Picture an aspartate in the middle of an acidic run, Asp-Glu-Asp-Asp, on a loop at the edge of a binding site. It carries a negative charge, its neighbors do too, and any partner that settles here has to answer them. A short walk away the surface changes character, with a phenylalanine, a leucine and an isoleucine offering grease instead of charge.

The protein is a DUF2185 domain-containing protein from the PVC group of bacteria, and the stretch used here may be only one domain of it. Target sequence: MAIAPLKPDLPNPWPFDQPPNCAVFTTVHVMRQGKAITHIFHDEDDHGWQFHYPGAKTTSDLMIVALKEIYFHDPTVIEVADLLPGWKAVRSNVGAPWKREKNEPDSPQSTLSQS

The binder was a nanobody, a single antibody domain that makes contact mostly through three loops, CDR1 to CDR3. Starting binder sequence: QVQLQESGGGLVQAGGSLRLSCAASGRTDIIFAMGWFRQAPGKEREFVAAIKVLNGATKYVDSVKGRFTISRDNSKNTVYLEMNSLKPEDTAVYYCGANRNQFRRTDRAESYDYWGQGTQVTVSS

The two are predicted to dock like this:
């Protein structure tokens, strides 16, 4: 392929509460193994973001990328860019509706990396 | 599975400095954040500072901002708390905690799955 990959314009205005170059967490499952982003977390303590396919068990399962790279990877994440800090959004796959719920930090059942 | 050992506590005059260390051993690849909490007699355990392992992001309770610094030695699974300008109100047992769940807040004791035995810090006037 001689043409540089298409780089879609970022949404204007940018819809997340963190800038496009903000470091965010994702998983090797999403970025290396073709899994869909099905679990999105907006962390209350630092207003960070995490974009997961379930199954991360160790720190080597996580990756740090710029938030804009998540958008380039799966633009449908903007559907929940207004997710409140302390909340999570879950869907069964790309194209399914997001279900939003509070992240329950003190319950073992609130961890999606253990499903 | 994870063992935490604090060191560096002691007696110090007001205005002085101490450096606490917390060494983690065992299954350290499941630790996503480490934090310092403190507990004075008759009080609840209070958040002091935390650091996320992968990106180094830190958080502090307001009463220690500008005086305390949390840091991590990436190669040794060791977290430090540099405590400067110590006040008698900082007197407490300081506990190191490790959080194995990247979805939990770092500034709540309930988020931490493993704890050290604590190290006493006493600041005399």
């Amino acid at each position: 392929m001689a043409i540089a990959p298409l780089k879609p314009d970022l949404p204007n205005p940018w819809p997340f509460d963190q800038p496009p170059n903000c470091a965010v967490f994702t998983t090797v499952h999403v970025m290396r193994q073709g899994k869909a982003i099905t679990h999105i977390f907006h962390d209350e303590d630092d207003h960070g973001w995490q974009f997961h396919y379930p199954g991360a068990k160790t720190t080597s399962d996580l990756m740090i990328v710029a938030l804009k790279e998540i958008y380039f990877h799966d633009p449908t994440v903007i559907e929940v860019a207004d997710l409140l800090p302390g909340w999570k959004a879950v869907r069964s796959n790309v194209g399914a509706p997001w279900k939003r719920e509070k992240n329950e930090p003190d319950s073992p059942q609130s961890t999606l990396s253990q499903s | 599975q994870v063992q935490l050992q604090e060191s560096g506590g002691g007696l110090v005059q007001a205005g002085g400095s101490l450096r606490l260390s917390c060494a983690a051993s065992g299954r350290t690849d499941i630790i996503f954040a480490m934090g310092w909490f403190r507990q004075a007699p008759g009080k609840e355990r209070e958040f002091v500072a935390a650091i996320k392992v992968l990106n180094g992001a830190t958080k502090y309770v307001d009463s220690v901002k500008g005086r305390f610094t949390i840091s991590r030695d990436n190669s040794k699974n060791t977290v430090y708390l540099e405590m400067n300008s110590l006040k008698p109100e900082d007197t407490a047992v300081y506990y190191c905690g490790a959080n194995r769940n990247q979805f939990r807040r770092t500034d709540r004791a309930e988020s931490y799955d493993y704890w050290g035995q604590g190290t006493q810090v006493t600041v005399s006037s």

Residues are numbered sequentially along each chain, not by an antibody scheme. The structures were computed, and the binding effects, however plausible, are predictions and not measurements.

The aspartate is the target's Asp45. In the starting model, the binder's CDR3 met it with Thr106, while Lys59 from CDR2 hydrogen-bonded to its backbone. Binder Lys52 formed salt bridges with target Asp43 and Asp46, and binder Arg105 formed one with Glu44. On the greasy side, binder Phe32 in CDR1 and Leu54 in CDR2 covered target Leu62 and Thr59, with Leu54 also reaching Phe25. Binder Phe103, in CDR3, sat among target Phe41, Gln50, His52 and Leu112. This was the first template, the design every change was made on until a better one replaced it.

The first round combined two CDR3 substitutions, R104K + D107N. The double mutant was expected to bind about as well as the template, which therefore stayed. Arg104 had made only marginal contact with the target's tail, and Lys104 now lay against target Glu104. Asp107 had sat near target Asp45, like charge facing like, and Asn107 removed that clash yet still made only slight contact. The whole pose shifted as well, so the contacts don't say why the changes came out even.

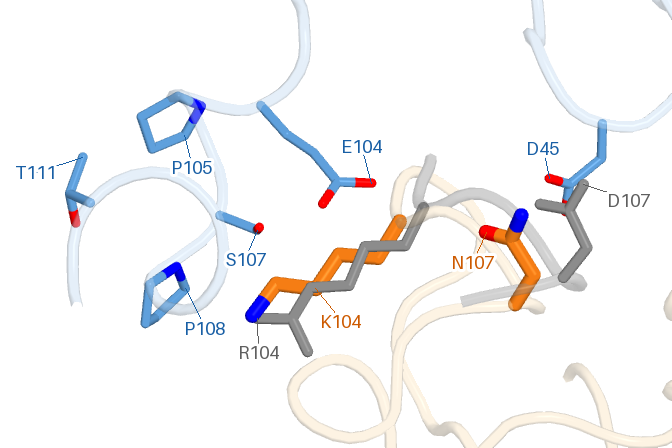
Close-up of R104K + D107N, with the old side chains in gray, the new ones in orange and the target's Asp45, Glu104, Pro105, Ser107, Pro108 and Thr111 in blue. Only one of the repeated predictions is pictured each time, with dashes for its possible hydrogen bonds; the description keeps to bonds found in a majority of the models.

Next came F32H + E110Y, one substitution in CDR1 and one in CDR3. This version was expected to be a weaker binder, and the template was kept. Phe32 had rested on target Thr58, Thr59 and Leu62, while Glu110 had only grazed Asp106. The model gave no trustworthy placement for either new side chain. Histidine is more polar than phenylalanine and probably suits Leu62 less well, though the pair was never separated.

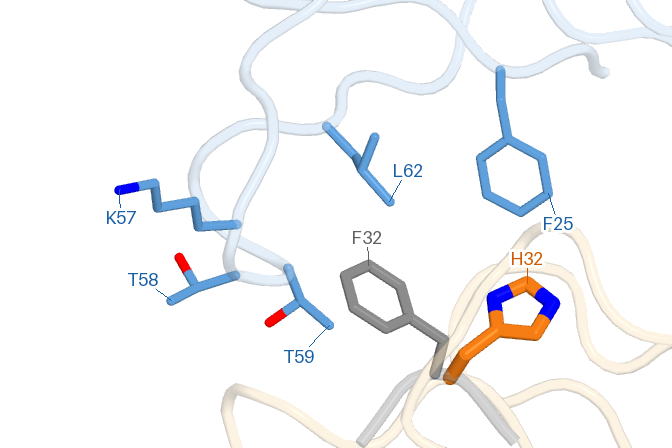
Close-up of F32H, with the target's Phe25, Lys57, Thr58, Thr59 and Leu62.

The same CDR1 position changed again in F32A + N55M, this time alongside a CDR2 residue. The result was expected to be a far weaker binder, so nothing was carried forward. Asn55 had packed against target Phe25, and Phe32 had covered the Thr58, Thr59 and Leu62 patch. Neither replacement could be placed with confidence. Alanine is too small to fill a phenylalanine's space, which may account for part of the loss; what Met55 contributed can't be told.

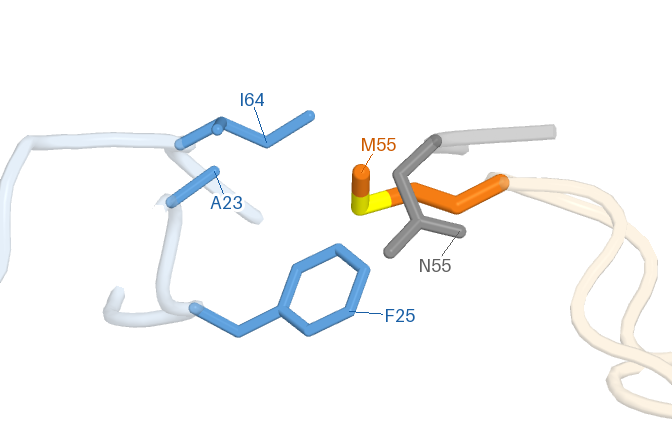
Close-up of N55M, with the target's Ala23, Phe25 and Ile64.

L54E was a single substitution in CDR2. It, too, was expected to bind far more weakly, and the template held its place. Leu54 had packed on target Phe25, Thr59 and Leu62, a largely greasy setting. With glutamate there, the computed pose was no longer reliable. The likely reason is that a short, negatively charged side chain is a poor substitute for leucine's grease against Phe25 and Leu62.

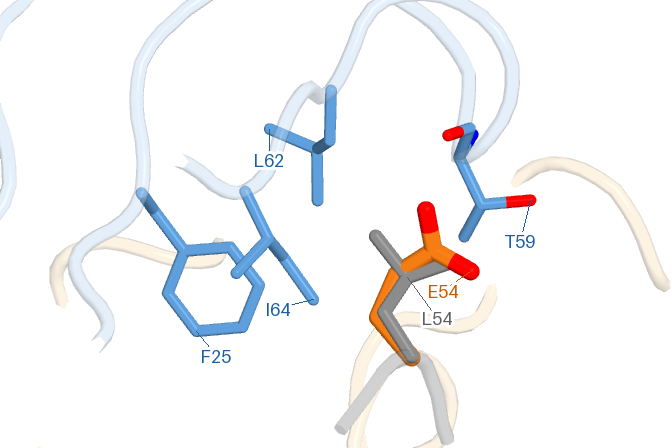
Close-up of L54E, with the target's Phe25, Thr59, Leu62 and Ile64.

The following round took K52Y + E110K, which touched CDR2 and CDR3. The prediction was a far weaker binder, and the template remained as it was. Lys52 had bridged to target Asp43 and Asp46; Glu110 had brushed Asp106. No dependable position emerged for Tyr52 or Lys110. Tyrosine has no positive charge to offer two aspartates, a plausible cost, but the companion change keeps that from being certain.

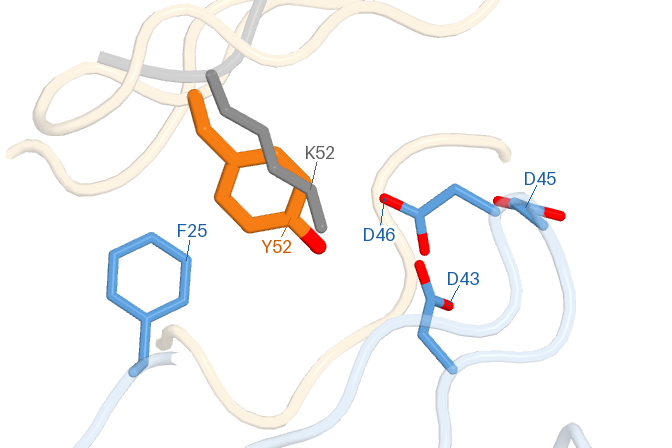
Close-up of K52Y, with the target's Phe25, Asp43, Asp45 and Asp46.

Then L54R + T106N was tried. The pair was expected to be a far stronger binder than the template, and it became the new one. Arg54 kept leucine's packing on target Phe25, Thr59 and Leu62, and its side chain added hydrogen bonds to the backbones of Thr59 and Leu62. At 106, threonine's hydrogen bonds to Asp45 gave way to a light touch from asparagine. Binder Gln102 gained a side-chain hydrogen bond to Gln50, while the Arg105 bridge to Glu44 dropped out of this model. Arginine is long enough to combine packing with polar contacts, which probably helped, although the two substitutions were not tested apart.

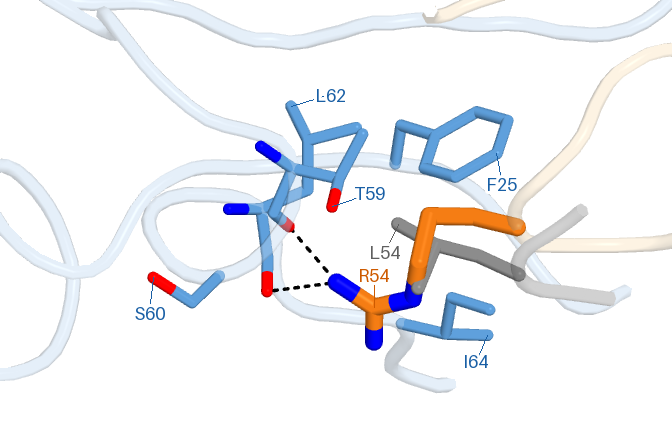
Close-up of L54R, with the target's Phe25, Thr59, Ser60, Leu62 and Ile64.

On that new template, F32L + R104K was expected to be a far weaker binder, and it was set aside. Phe32 had covered target Lys57, Thr58, Thr59 and Leu62; Leu32 kept only Thr59. Position 104 had no steady contact before or after. The pose moved, and with it went the Lys52 bridge to Asp45 and Arg54's contacts with Thr59. Leucine is greasy but smaller than phenylalanine and not aromatic, so it may simply have covered too little.

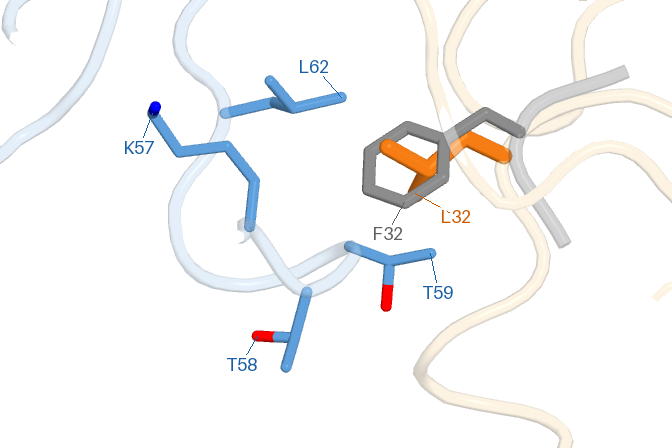
Close-up of F32L, with the target's Lys57, Thr58, Thr59 and Leu62.

N101W placed a large aromatic side chain in CDR3. Predicted binding was essentially unchanged, and the template was retained. Asn101 had made slight contact with target Thr111, and Trp101 made equally slight contact with Ala56. Around it, binder Arg105 regained its bridge to Glu44 and Gln102 packed on His52, while Phe103 lost its own packing on His52. Size alone probably bought little, because the tryptophan found hardly any surface to cover.

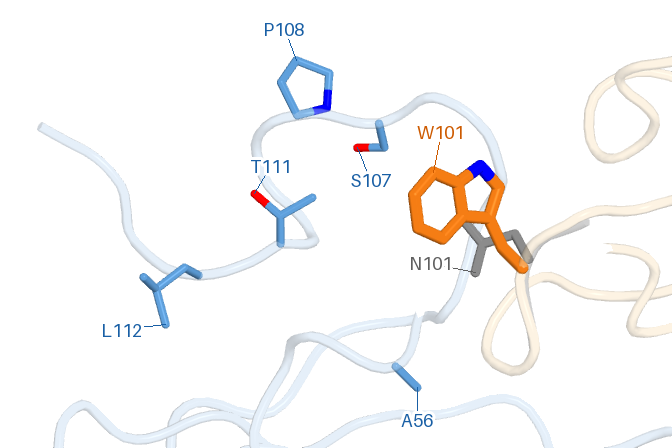
Close-up of N101W, with the target's Ala56, Ser107, Pro108, Thr111 and Leu112.

A57R, in CDR2, was expected to be a stronger binder, and it took over as the template. Ala57 had only skimmed target Asp46. Arg57 packed on that aspartate, and its side chain hydrogen-bonded to the Asp46 backbone. Some contacts were lost in exchange, among them the Lys52 bridge to Asp45 and the packing of binder Arg108 and Glu110 on Pro105. A positive charge beside an acidic loop is a reasonable explanation for the net gain.

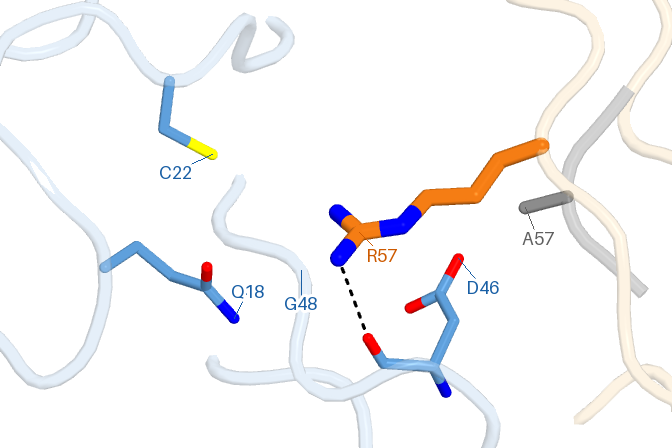
Close-up of A57R, with the target's Gln18, Cys22, Asp46 and Gly48.

With Arg57 in place, Q102H was the next single change, back in CDR3. It was expected to be a weaker binder and was not kept. Gln102 had held target Gln50 in two ways, by a backbone hydrogen bond and by one from its side chain. His102 kept the backbone bond, lost the side-chain one, and packed on His52, Ala56 and Leu62. The new packing apparently did not repay the lost polar contact.

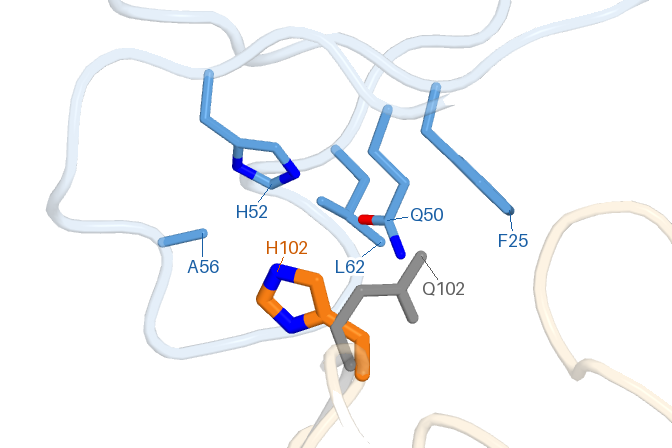
Close-up of Q102H, with the target's Phe25, Gln50, His52, Ala56 and Leu62.

R54Y + R105Y replaced two arginines with tyrosines, one in CDR2 and one in CDR3. The outcome was expected to be a far weaker binder, and the template survived. Arg54 had combined packing on target Phe25, Thr59 and Leu62 with hydrogen bonds to backbone; Arg105 had bridged to Glu44. The model could settle neither tyrosine. Two positive charges were lost near an acidic site, which likely hurt, but the shares of the two positions remain unknown.

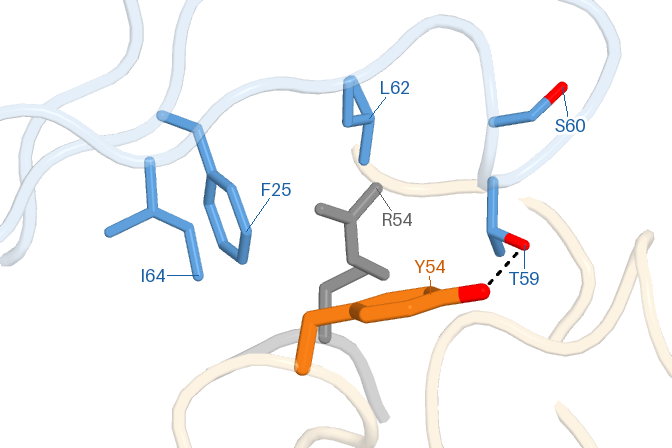
Close-up of R54Y, with the target's Phe25, Thr59, Ser60, Leu62 and Ile64.

A milder-looking pair followed, R57K + R104K, which kept the charge at both positions. Even so, it was expected to be a weaker binder, and the template did not change. Lys57 still packed on target Asp46 but no longer hydrogen-bonded to its backbone. Lys104 lost the packing Arg104 had made on Pro105. Lysine has fewer hydrogen-bonding groups than arginine, so charge alone may not have been enough here.

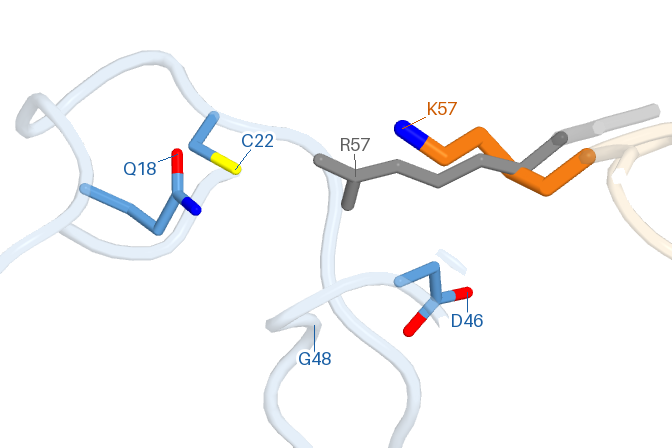
Close-up of R57K, with the target's Gln18, Cys22, Asp46 and Gly48.

R57Y + N106S paired the same CDR2 position with CDR3's contact to Asp45. This double mutant was expected to be a far weaker binder, and it was dropped. Tyr57 packed on target Asp45 and Asp46 and hydrogen-bonded to the Asp45 backbone, and Ser106 kept both of asparagine's hydrogen bonds to Asp45. The pose shifted, however: binder Lys52 gained a bridge to Asp45, Lys59 lost its packing there, and Gln102 lost its side-chain bond to Gln50. Losing arginine's positive charge is one likely cost.

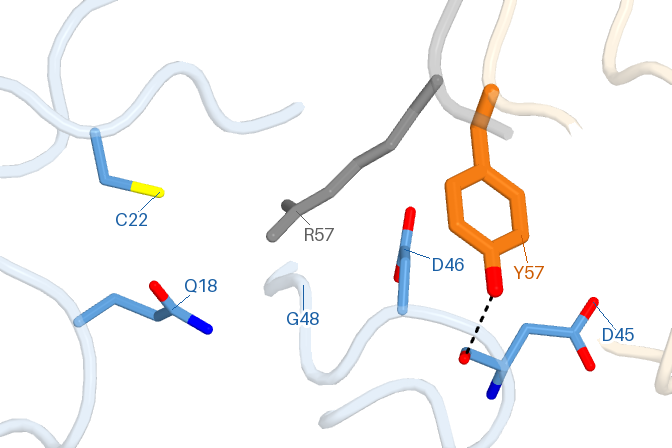
Close-up of R57Y, with the target's Cys22, Asp45, Asp46 and Gly48.

R57Y was then made alone. On its own it was expected to be a weaker binder, though not by the large margin seen for the pair, and the template stayed. Tyr57 made the same contacts with target Asp45 and Asp46 as before. Since it touched the loop well, the missing positive charge is the simplest explanation. The comparison also suggests that N106S had added to the loss.

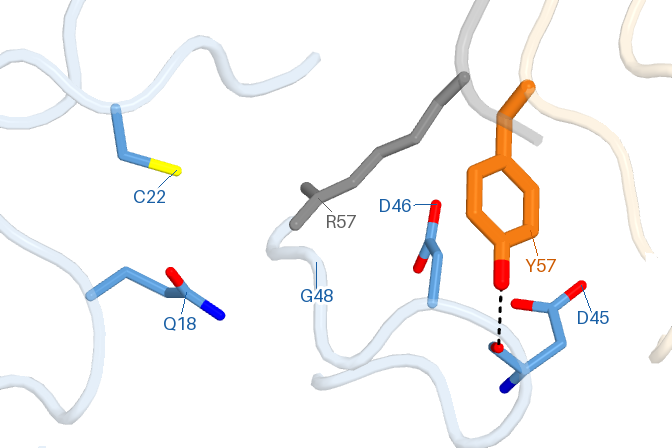
Close-up of R57Y as a single substitution, with the target's Cys22, Asp45, Asp46 and Gly48.

N55S + N106G trimmed one side chain in CDR2 and removed another in CDR3. The pair was expected to be a far weaker binder, so the template went on unaltered. Ser55 still packed on target Phe25. Gly106 kept the backbone hydrogen bond to Asp45, but with no side chain it lost the second one. New contacts from binder Lys52 and Arg54 did not make up the difference. The lost hydrogen bond is a likely contributor, not a proven one.

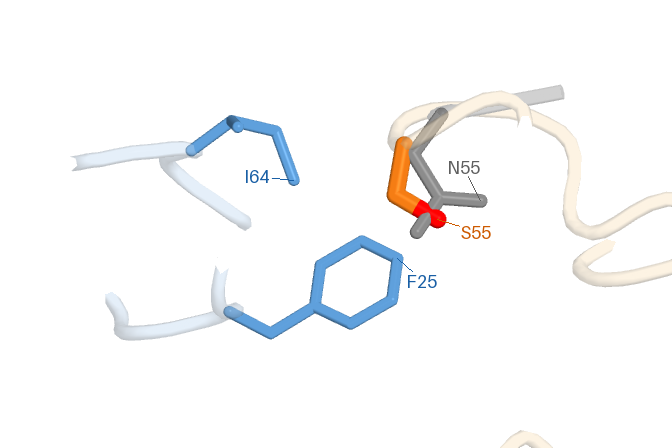
Close-up of N55S, with the target's Phe25 and Ile64.

F32Y + K59R looked conservative, an aromatic for an aromatic and a positive charge for a positive charge. It was nevertheless expected to be a far weaker binder, and it was not adopted. Tyr32 kept target Thr59 and Leu62 but lost Thr58, and Arg59 repeated lysine's contacts with Asp45. Nearby, Arg54 lost its packing on Leu62, and Gln102 lost its packing on Gln50. Tyrosine's added polar group may be unwelcome at this spot, yet the contacts hardly explain so large a drop.

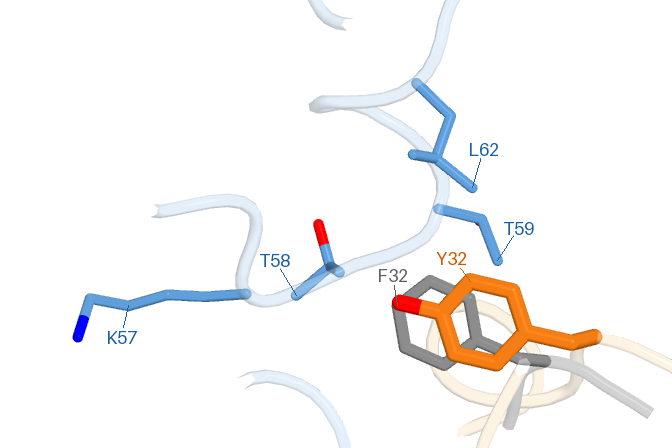
Close-up of F32Y, with the target's Lys57, Thr58, Thr59 and Leu62.

I31V + N55I came next, in CDR1 and CDR2. It was expected to be a stronger binder, and it replaced the template. Val31 grazed target Thr59 just as Ile31 had. Ile55 reached much further than asparagine, from Phe25 alone to Ala23, Val24, Phe25 and Ile64. Arg57 gained a hydrogen bond to the Ala23 backbone, while Arg54 gave up its packing on Phe25, Thr59 and Leu62. Grease meeting grease at position 55 is the likely source of the gain, though the two changes were made together.

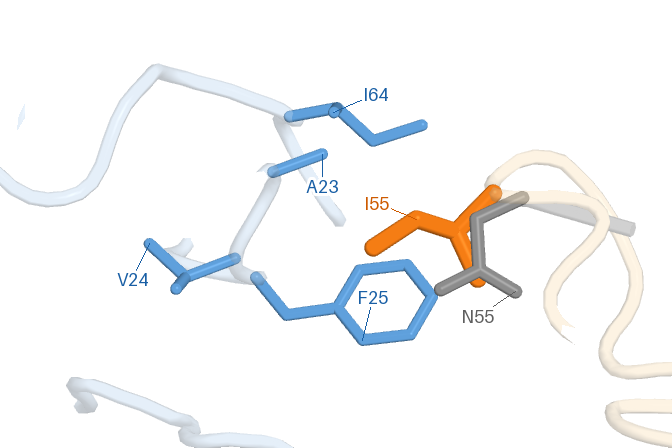
Close-up of N55I, with the target's Ala23, Val24, Phe25 and Ile64.

On this template, Q102L + R105K altered two CDR3 residues. It was expected to be a weaker binder, and the template stood. Leu102 kept the backbone hydrogen bond to target Gln50 and even added packing on Phe25, Gln50 and Leu62. Lys105 held the bridge to Glu44 but lost its packing on Asp45. That lost packing may have mattered, but the contacts on the whole don't account for the result.

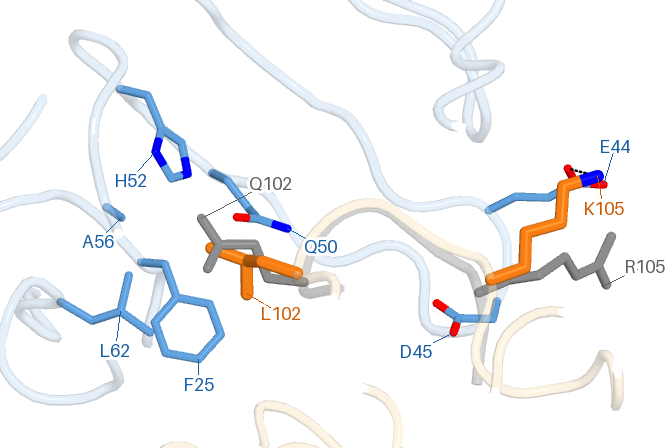
Close-up of Q102L + R105K, with the target's Phe25, Glu44, Asp45, Gln50, His52, Ala56 and Leu62.

That was the last round, so the best design was the template with I31V, L54R, N55I, A57R and T106N, expected to be a far stronger binder than the starting one. Final binder sequence: QVQLQESGGGLVQAGGSLRLSCAASGRTDIVFAMGWFRQAPGKEREFVAAIKVRIGRTKYVDSVKGRFTISRDNSKNTVYLEMNSLKPEDTAVYYCGANRNQFRRNDRAESYDYWGQGTQVTVSS

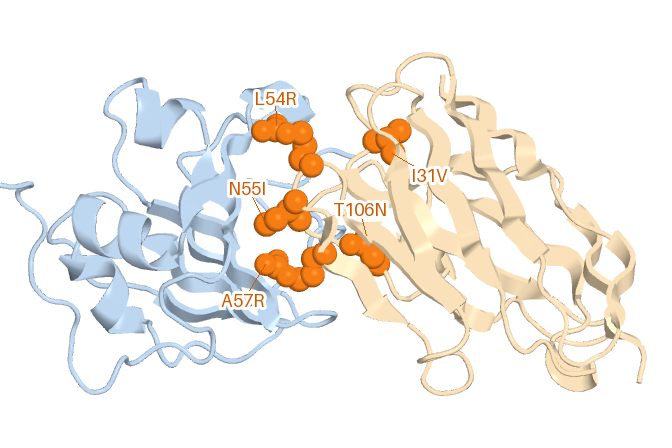
The whole final complex, with the target in pale blue, the binder in pale orange and the side chains that differ from the start shown as orange spheres.

So what does this target want from a binder? The predictions favor two kinds of chemistry side by side. Facing the acidic loop, they favor positive charge. Arginine at 57 has the clearest support, since it helped when added alone and tyrosine was worse when tested alone; lysine also fell short, though in company. Lys52, Lys59 and Arg105 are best left as they are, although each was changed only with a partner. At 106, asparagine, with hydrogen bonds to Asp45, looks preferable to serine or glycine.

Over the greasy patch, the predictions favor phenylalanine at 32: histidine, alanine, leucine and tyrosine all came out worse, each alongside another change. They favor isoleucine at 55, facing Ala23, Val24, Phe25 and Ile64. Position 54 wants a long arginine that can reach the backbones of Thr59 and Leu62, and glutamate there is to be avoided. Gln102 is worth keeping, since histidine alone was worse. Bulk at 101 gained nothing, and neither did easing the like charges at 107 when 104 changed with it. The advice, then, is to match charge to the acidic loop and grease to the patch around Phe25, and to be wary of swaps that merely look similar.